# Reading an antibody interface with a Spirosoma GyrI-like protein

The target, from a Spirosoma GyrI-like small molecule binding domain-containing protein: MYIERDKYDQLPFAIQTGALQLWGTLLASYQQANELHQLYQFNDFLAELHYNQQQQVVGISTFPVLIN

The starting antibody Fv: VH: EVQLLESGGGLVQPGGSLRLTCATSGFTSNLYLMSWVRQAPGKGLEWVSSYLVHRSKTYYADSVKGRFTISRDNSKSTLSLHMNSLRAEDSALYFCAKYEWDPRTPSFVYSWGQGTLVTVSS VL: DIQMTQSPSTLSASVGDRVTITCRASQSIYKYLAWYQQKPGKAPKLLIYTTDRLQSGVPSRFSGSGSGTEFTLTISSLQPDDFATYYCQHEGSHFWTFGQGTKVEIK

Predicted starting complex, target first:
């Protein structure tokens, strides 16, 4: 499923998370400031899920994949 | 132009039950969210329940938890809200909403129905 | 649980006025806030999503701003079609929360 990064950033939150769960690839899980983060690859960009201390996802940040 | 069509509203006594149905023209993917939102006469919008298809998960507002059940019929492209133990405060216009990624266009699409009226009175 | 509080509850304005409506969340909701317009007897219409993104077909006189817990909807020059009730909404990953609404009336 292809969704370009600019359109992905405009999707409702539940649809953003659904797309990653259906078609994303989990690359890493890590703690930052005692909060869980998960990094996904989706299409040609990365998406980082931010969790609160109640383990609820509260935000998603996206980054382009760098091509050198 | 595609719209959602709610049905099943009506007059019911306190403690009674109703089943609301939301008909759709279909689904284009496994990436959609459907919700019920209600509005009492002269009042604001209140979220009632959501169905997240990609996880087959259901979610409810605290005010209806244990009394209302949301379900989907895959074969009929419909969403239902079973309402039990109805109270006067459940009287409202009940809207159905669908938020969907359509891979064919490709685009994000949303729609709301016109609502179905539920009146709970003795 | 997240509470959404709008102010003012009612606003009287004239055509051409700049209108600002504020929405406060009880805890950070990041950028996941939408604004809806509703006219009597109609379903809500999405105006702005993700804090400041204008929905297709919505006039450019509508704008949104804010982050975290405090958000605003601005109508730069009120038009006759803009007399309506406006709702903010947190779009949570599993639930929605609406503000109580702001009615914009003709002065």
């Amino acid at each position: 499923m292809y969704i370009e990064r600019d359109k992905y950033d405009q999707l409702p939150f539940a649809i953003q998370t659904g797309a990653l769960q259906l078609w994303g690839t989990l690359l890493a899980s890590y703690q930052q400031a005692n909060e869980l983060h998960q990094l996904y690859q989706f299409n040609d960009f990365l998406a980082e899920l931010h969790y609160n201390q109640q383990q609820q996802v509260v935000g998603i940040s996206t980054f382009p994949v760098l091509i050198n | 132009e595609v719209q959602l069509l709610e049905s099943g509203g009506g007059l019911v006594q306190p403690g009674g039950s109703l089943r609301l149905t939301c008909a759709t023209s279909g689904f284009t993917s496994n990436l959609y969210l459907m919700s019920w939102v209600r509005q009492a006469p002269g009042k604001g919008l209140e979220w009632v329940s959501s169905y997240l298809v990609h996880r087959s998960k259901t979610y409810y507002a605290d005010s209806v938890k244990g009394r209302f059940t949301i379900s989907r019929d895959n074969s009929k492209s419909t969403l239902s809200l079973h309402m039990n133990s109805l109270r006067a405060e459940d009287s409202a216009l009940y809207f159905c909403a669908k938020y969907e990624w359509d891979p064919r266009t490709p685009s994000f699409v949303y729609s709301w129905g016109q609502g179905t009226l539920v009146t709970v009175s003795s | 649980d997240i509470q959404m509080t709008q102010s003012p509850s009612t606003l009287s304005a004239s055509v051409g006025d700049r209108v600002t409506i504020t929405c406060r969340a009880s805890q950070s909701i990041y950028k996941y806030l939408a604004w809806y317009q509703q006219k009597p007897g109609k379903a809500p219409k999405l105006l702005i999503y993700t804090t400041d993104r204008l929905q297709s077909g919505v006039p450019s006189r509508f704008s949104g701003s804010g982050s975290g817990t405090e958000f605003t909807l601005t109508i730069s020059s009120l038009q006759p079609d803009d007399f309506a009730t406006y709702y903010c909404q947190h779009e949570g990953s599993h639930f929605w929360t609406f503000g109580q609404g702001t009615k914009v009336e003709i002065k």

The site includes a helical stretch around Phe13 to Trp23, the N-terminal residues, and a loop and strand from Val57 to Ile60. Antibody residues carry VH or VL and are numbered sequentially along each chain; all others belong to the target. Every structure and outcome here is computed, and none has been tested experimentally. Each candidate is made from, and compared with, the best design so far, called the parent.

## Candidate 1

Is binding predicted to improve with VH leucine 33 to tyrosine and VH phenylalanine 108 to tryptophan?

No, predicted binding declines sharply. In the parent, VH Leu33 rests on Ala14 and VH Phe108 on Pro12. The larger rings may crowd these spots, but the candidate has no reliable pose in which to check.

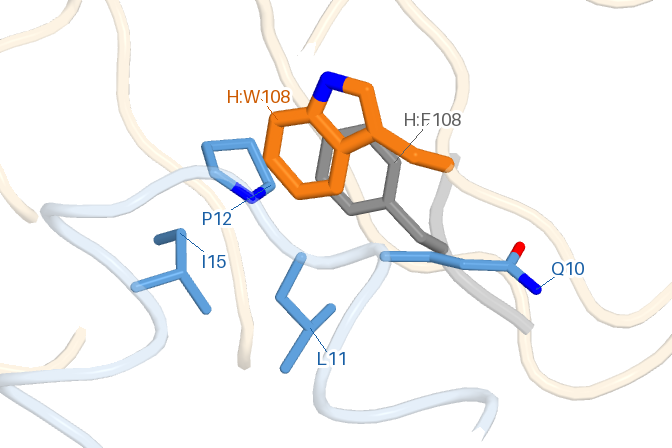
VH phenylalanine 108 to tryptophan near Leu11 and Pro12, with the old side chain gray, the new one orange and the target's residues blue. In every panel, a dashed line is a polar contact in that particular model; the description keeps to bonds found in a majority of the models.

## Candidate 2

What is the predicted effect of VH histidine 54 to threonine with VH tyrosine 99 to methionine?

Predicted binding is impaired. VH His54 lies against Gly18 and Leu22 and hydrogen-bonds to Gln21, which threonine may be too short to match. VH Tyr99 only grazes Pro12 and Ile15. The new pose is uncertain, and either substitution could be responsible.

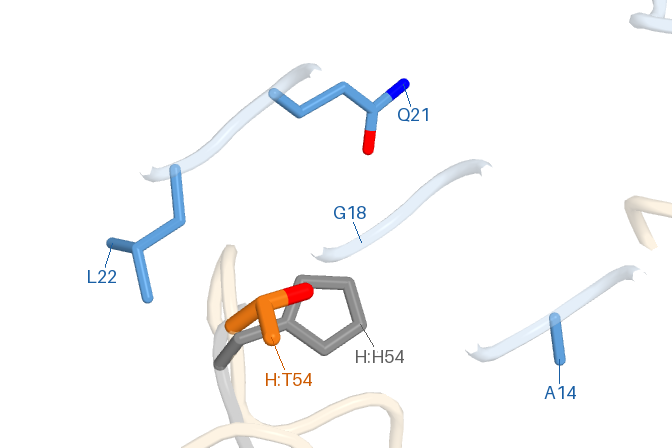
VH histidine 54 to threonine near Gly18, Gln21 and Leu22.

## Candidate 3

How does the antibody bind with VH leucine 33 to tryptophan and VL tyrosine 49 to serine?

It is expected to bind far more weakly, and no dependable pose emerges. Serine removes the framework ring that meets Gln10. Both aromatics tried at VH 33 accompany large losses, suggesting little room beside Ala14, though neither is tested alone.

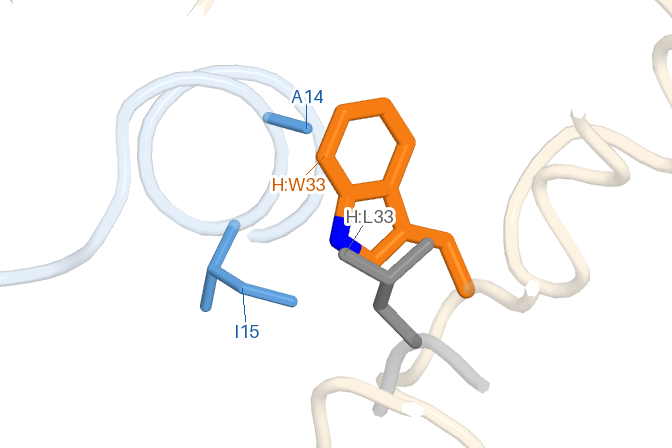
VH leucine 33 to tryptophan near Ala14 and Ile15.

## Candidate 4

How do VH tryptophan 101 to phenylalanine and VL arginine 53 to lysine together affect affinity?

The candidate far outperforms the parent in predicted affinity and replaces it. VH Trp101 touches Ile3 and Leu11; VH Phe101 also reaches Met1, Ile15 and Trp23, so the smaller ring may seat better in this hydrophobic cluster. VL Lys53 keeps arginine's contact with Gln10. Elsewhere, VL Tyr49 gains Pro12 and a hydrogen bond to the Gln10 backbone, while VL Tyr32 gains Val58 and loses its bond to Gln16. The two substitutions' contributions cannot be separated.

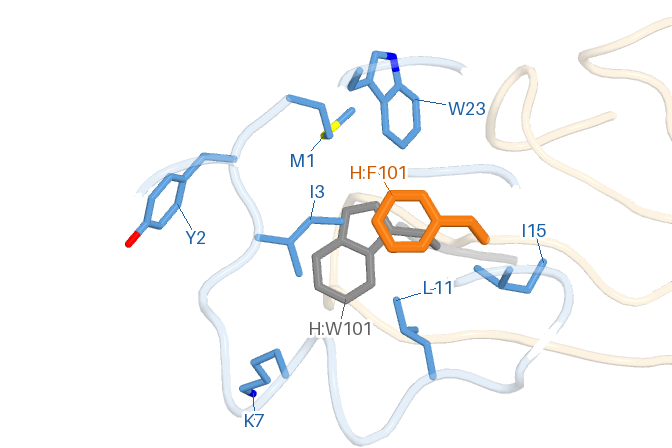
VH tryptophan 101 to phenylalanine among Met1, Ile3, Leu11, Ile15 and Trp23.

## Candidate 5

Does VL tyrosine 49 to leucine make the antibody less effective?

No, it is predicted to be about equally effective, and the parent stays. Leucine retains Pro12 but gives up the hydrogen bond to the Gln10 backbone, which therefore seems dispensable.

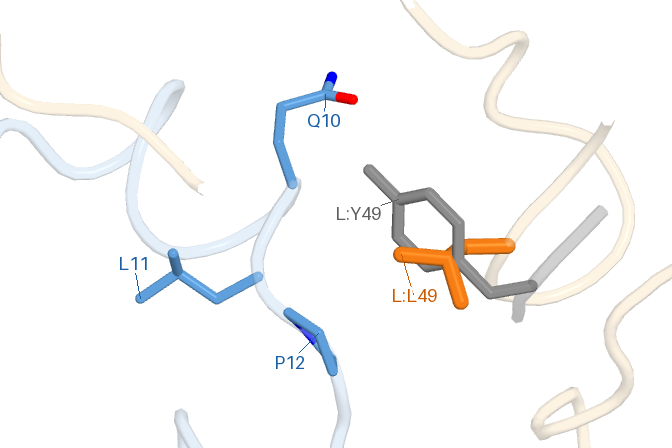
VL tyrosine 49 to leucine near Gln10 and Pro12.

## Candidate 6

Is VL tyrosine 49 to tryptophan a help or a liability?

It is a predicted liability. Tryptophan preserves both the Pro12 contact and the backbone bond, and adds packing against Gln10. These contacts do not explain the decline.

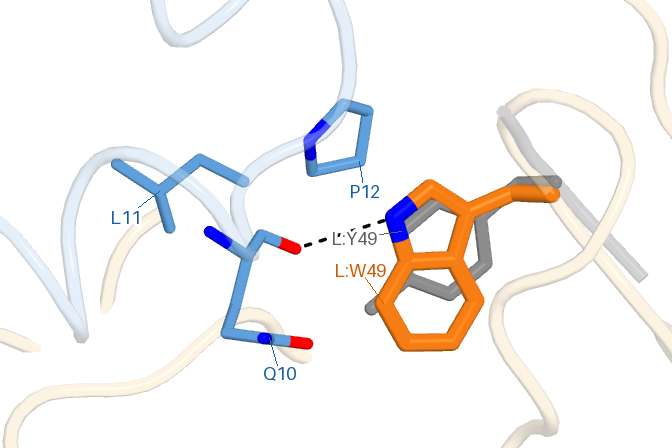
VL tyrosine 49 to tryptophan near Gln10 and Pro12.

## Candidate 7

Does VL tyrosine 32 to phenylalanine improve binding?

No, computed binding declines steeply. Without its hydroxyl, this CDR-L1 ring cannot hydrogen-bond to the Ile60 backbone. It stays on Phe13 but trades Val58 and Gly59 for Gln16 and Ile60. New backbone bonds from VL Lys31 and VL Thr50 do not compensate, suggesting that the hydroxyl is an important anchor.

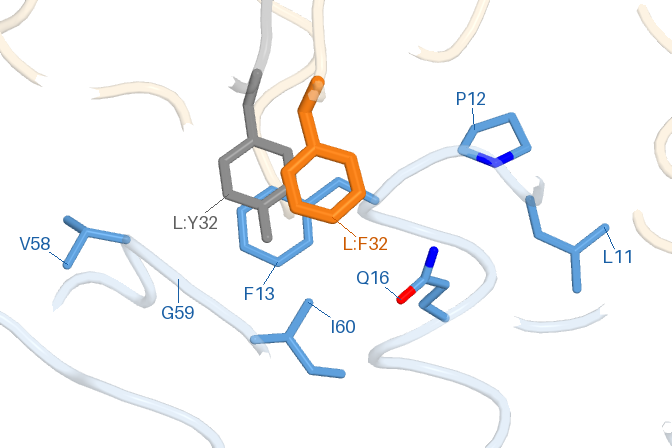
VL tyrosine 32 to phenylalanine near Phe13, Gly59 and Ile60.

## Candidate 8

What outcome follows from VH serine 107 to methionine with VL serine 93 to threonine?

Modelled binding is impaired. VH Met107, like serine, hardly reaches Leu11. VL Thr93 keeps Phe13 but loses serine's hydrogen bond to the Val57 backbone with no new contact in return. VH Phe101 also loses Met1. Either substitution could be the cause.

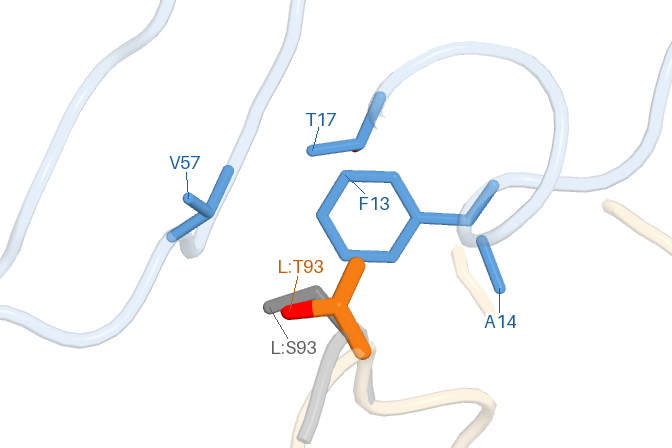
VL serine 93 to threonine near Phe13 and Val57.

## Candidate 9

How does the antibody bind with VL tyrosine 49 to leucine and VL serine 93 to valine?

It is predicted to bind more tightly and becomes the parent. VL Leu49 again touches Pro12 and was neutral alone, so valine probably supplies the gain. VL Val93 gives up serine's hydrogen bond but lays a nonpolar surface against Phe13 and Val57, while neighbouring VL His94 now bonds to the Val57 backbone.

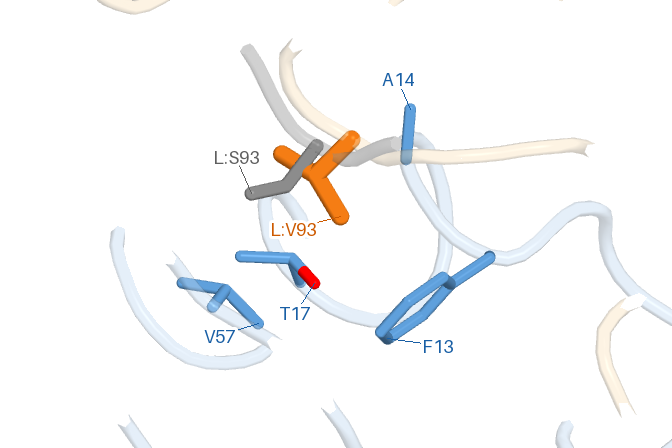
VL serine 93 to valine near Phe13 and Val57.

## Candidate 10

Where does VH serine 107 to threonine leave affinity?

Predicted affinity closely matches that of the parent, which is retained. Both side chains merely brush Leu11, so the added methyl group apparently has little to engage.

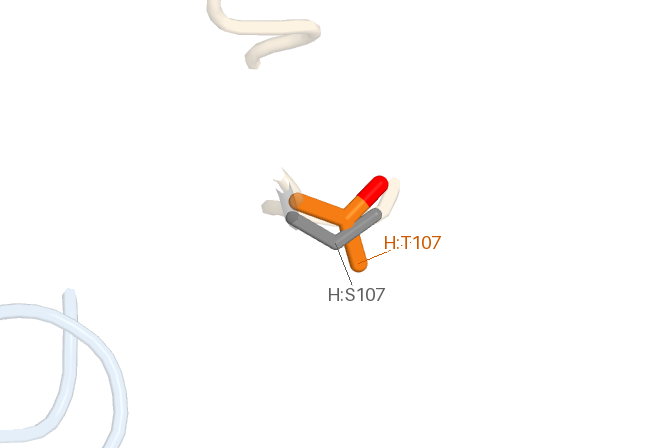
VH serine 107 to threonine, with no target residue close enough to draw.

## Candidate 11

Do VH proline 106 to methionine and VL valine 93 to glutamine make the antibody less effective?

Yes, it is predicted to be less effective. VH Met106 settles against Tyr2 and Ile3, where proline only skims Tyr2 and Lys7. VL Gln93 keeps Phe13 and Val57 and adds hydrogen bonds to Thr17 and the Phe13 backbone. However, VH His54 loses its bond to Gln21, and VL His94 loses Gln56 and Val57. These losses may outweigh the gains.

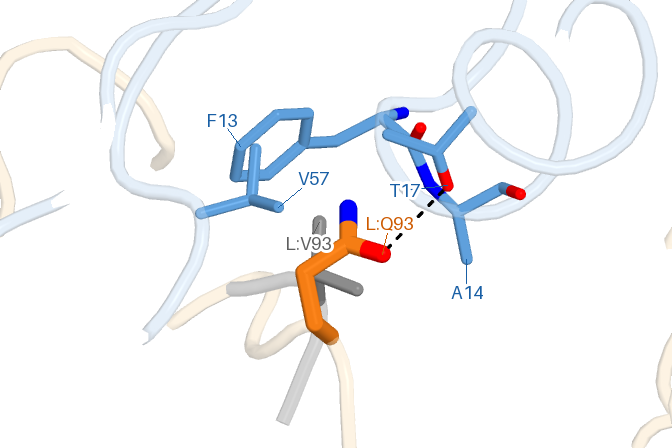
VL valine 93 to glutamine near Phe13, Thr17 and Val57.

## Candidate 12

Do VH leucine 31 to tyrosine and VH tyrosine 99 to arginine help or hinder?

Together they are a severe predicted liability. VH Leu31 nestles against Ile15, Gly18, Ala19, Leu22 and Trp23 on the helix. Tyrosine may be too large there, and arginine would bring charge near nonpolar Pro12 and Ile15. Without a trustworthy pose, both explanations are tentative.

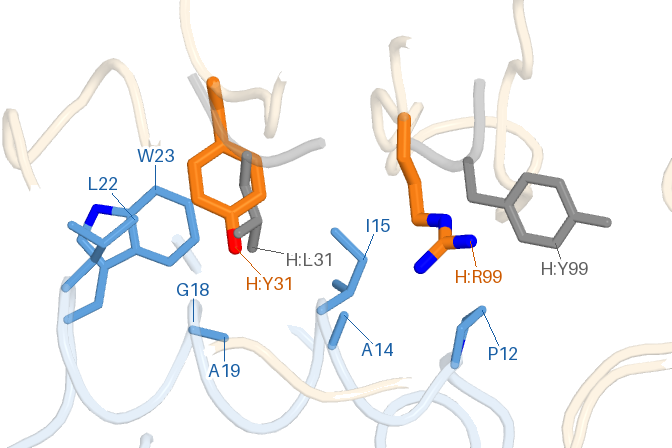
VH leucine 31 to tyrosine and VH tyrosine 99 to arginine near Pro12, Ile15, Leu22 and Trp23.

## Candidate 13

Does binding improve with VH arginine 55 to glycine?

Yes, predicted binding improves, giving a new parent. Arginine only grazes Gln21, and glycine makes no lasting contact, while VL Val93 gains Ala14. Shedding a long, little-used side chain or freeing the CDR-H2 backbone may help, but the contacts do not settle why.

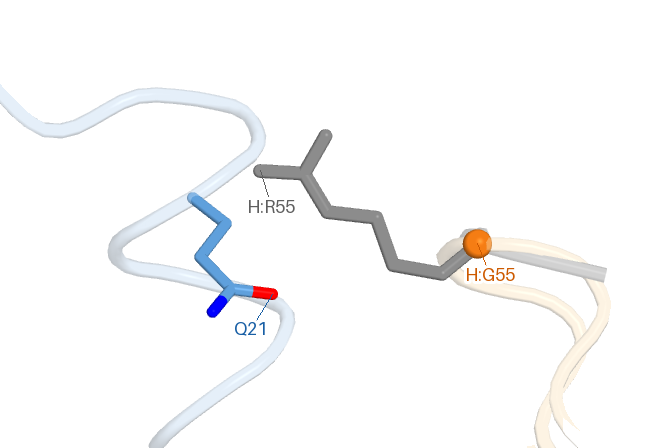
VH arginine 55 to glycine near Gln21.

## Candidate 14

What is the effect of VH tyrosine 99 to isoleucine with VL valine 93 to phenylalanine?

Predicted binding is greatly impaired. VH Ile99 meets Pro12 and Ile15 more closely than tyrosine does, and VL Phe93 trades Ala14 for Thr17. Amid other shifts, VH Leu31 loses Leu22, VH His54 loses Gly18 and VH Phe101 loses Met1. Closer local packing may come at the expense of the overall fit.

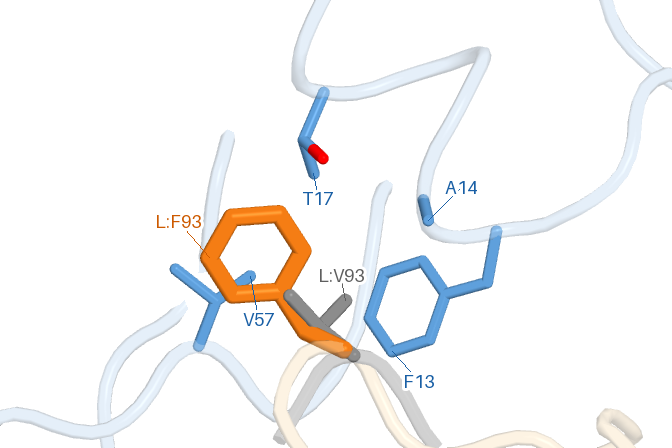
VL valine 93 to phenylalanine near Phe13, Ala14, Thr17 and Val57.

## Candidate 15

How does the antibody bind with VL tyrosine 32 to phenylalanine and VL histidine 94 to tyrosine?

It is expected to bind more weakly than the parent. VL Tyr94 preserves histidine's Gln56 contact and Val57 backbone bond, and adds packing on Val57. VL Phe32 again lacks the bond to Ile60, the likelier cause given candidate 7.

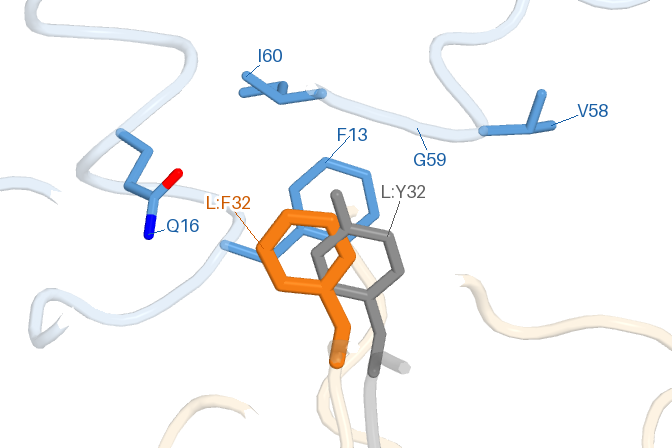
VL tyrosine 32 to phenylalanine near Phe13, Gly59 and Ile60.

## Candidate 16

How does affinity compare after VH proline 103 to valine and VL glycine 92 to lysine?

It falls far short of the parent's in the prediction. VH Val103 keeps Met1 and adds Trp23. VL Lys92, like glycine, scarcely meets Phe13, but VL Val93 and VL His94 both lose Val57. Replacing glycine may reshape CDR-L3, though losing proline's rigidity could also matter.

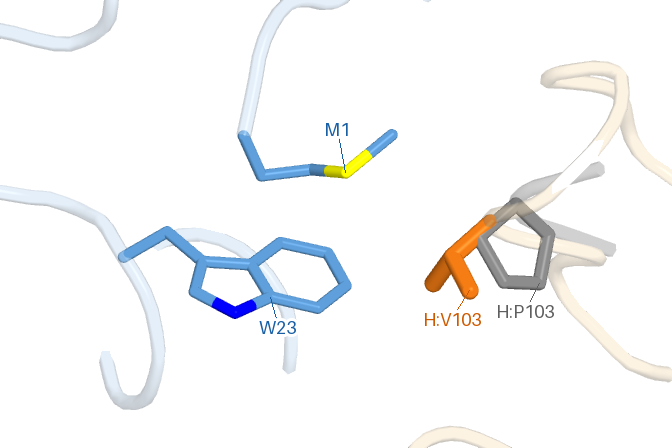
VH proline 103 to valine near Met1 and Trp23.

## Candidate 17

Does VH tyrosine 99 to phenylalanine make the antibody less effective?

Yes, much less effective by prediction. The ring now rests on Pro12 instead of skimming Pro12 and Ile15, and VH Phe101 loses Met1. Such small changes hardly explain the drop. Every candidate replacing this tyrosine fares worse, so its hydroxyl may help organize CDR-H3.

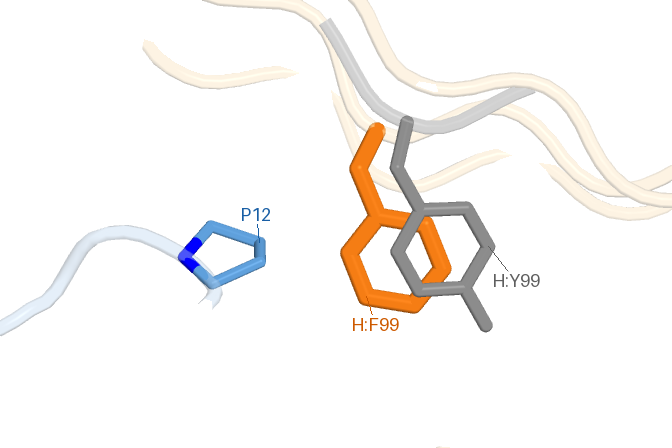
VH tyrosine 99 to phenylalanine near Pro12.

## Candidate 18

Are VL tyrosine 30 to arginine and VL glycine 92 to glutamine a benefit or a liability?

They are a large predicted liability. VL Arg30 exchanges packing on Val58 for a hydrogen bond to His50, while VL Gln92 only brushes Phe13, Val57 and Val58. As in candidate 16, VL Glu91 gains contacts while VL Val93 and VL His94 lose Val57. The repetition suggests that a side chain at VL 92 distorts the loop, although it is never tested alone.

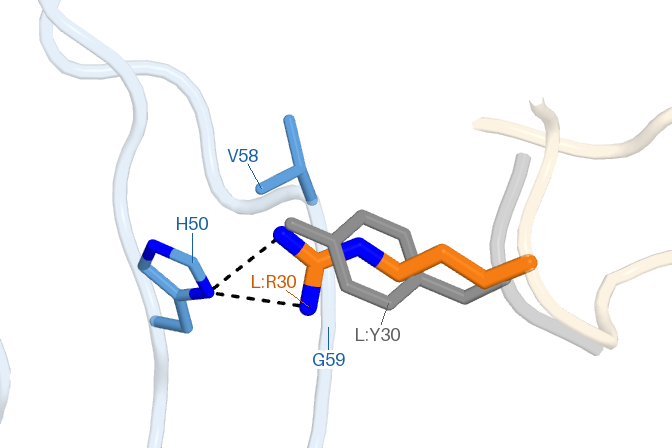
VL tyrosine 30 to arginine near His50 and Val58.

## What this target wants

The best design is candidate 13: VH: EVQLLESGGGLVQPGGSLRLTCATSGFTSNLYLMSWVRQAPGKGLEWVSSYLVHGSKTYYADSVKGRFTISRDNSKSTLSLHMNSLRAEDSALYFCAKYEFDPRTPSFVYSWGQGTLVTVSS VL: DIQMTQSPSTLSASVGDRVTITCRASQSIYKYLAWYQQKPGKAPKLLILTTDKLQSGVPSRFSGSGSGTEFTLTISSLQPDDFATYYCQHEGVHFWTFGQGTKVEIK

It carries VH Gly55 and Phe101 with VL Leu49, Lys53 and Val93. Its modelled interface is confident, and its predicted binding is far better than the starting antibody's.

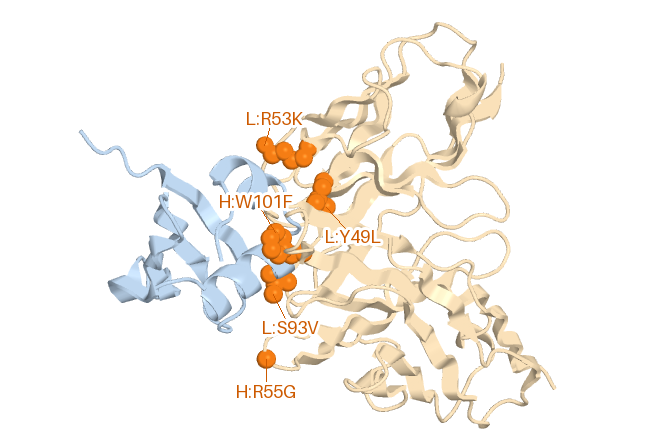
The final complex, with the target pale blue, the antibody pale orange and side chains differing from the start as orange spheres.

The predictions favor well-fitted nonpolar side chains: VH Leu31 along the helix, VH Phe101 among Met1, Ile3, Leu11 and Trp23, and VL Val93 against Phe13, Ala14 and Val57. VH Phe108 and VL Leu49 cover Pro12, VH Pro103 meets Met1, and VL Tyr30 rests on Val58. The polar anchors are VL Tyr32 to the Ile60 backbone, VL His94 to the Val57 backbone and VH His54 to Gln21.

They also favor glycine over arginine at VH 55, and keeping VH Tyr99 and probably VL Gly92, although these three hardly touch the target. They disfavor removing the hydroxyl at VL 32 or VH 99 and placing tryptophan at VL 49. Paired substitutions warn less firmly against aromatics at VH 31, VH 33 and VL 93, and against new contacts that cost the antibody its hold on Val57 or the helix.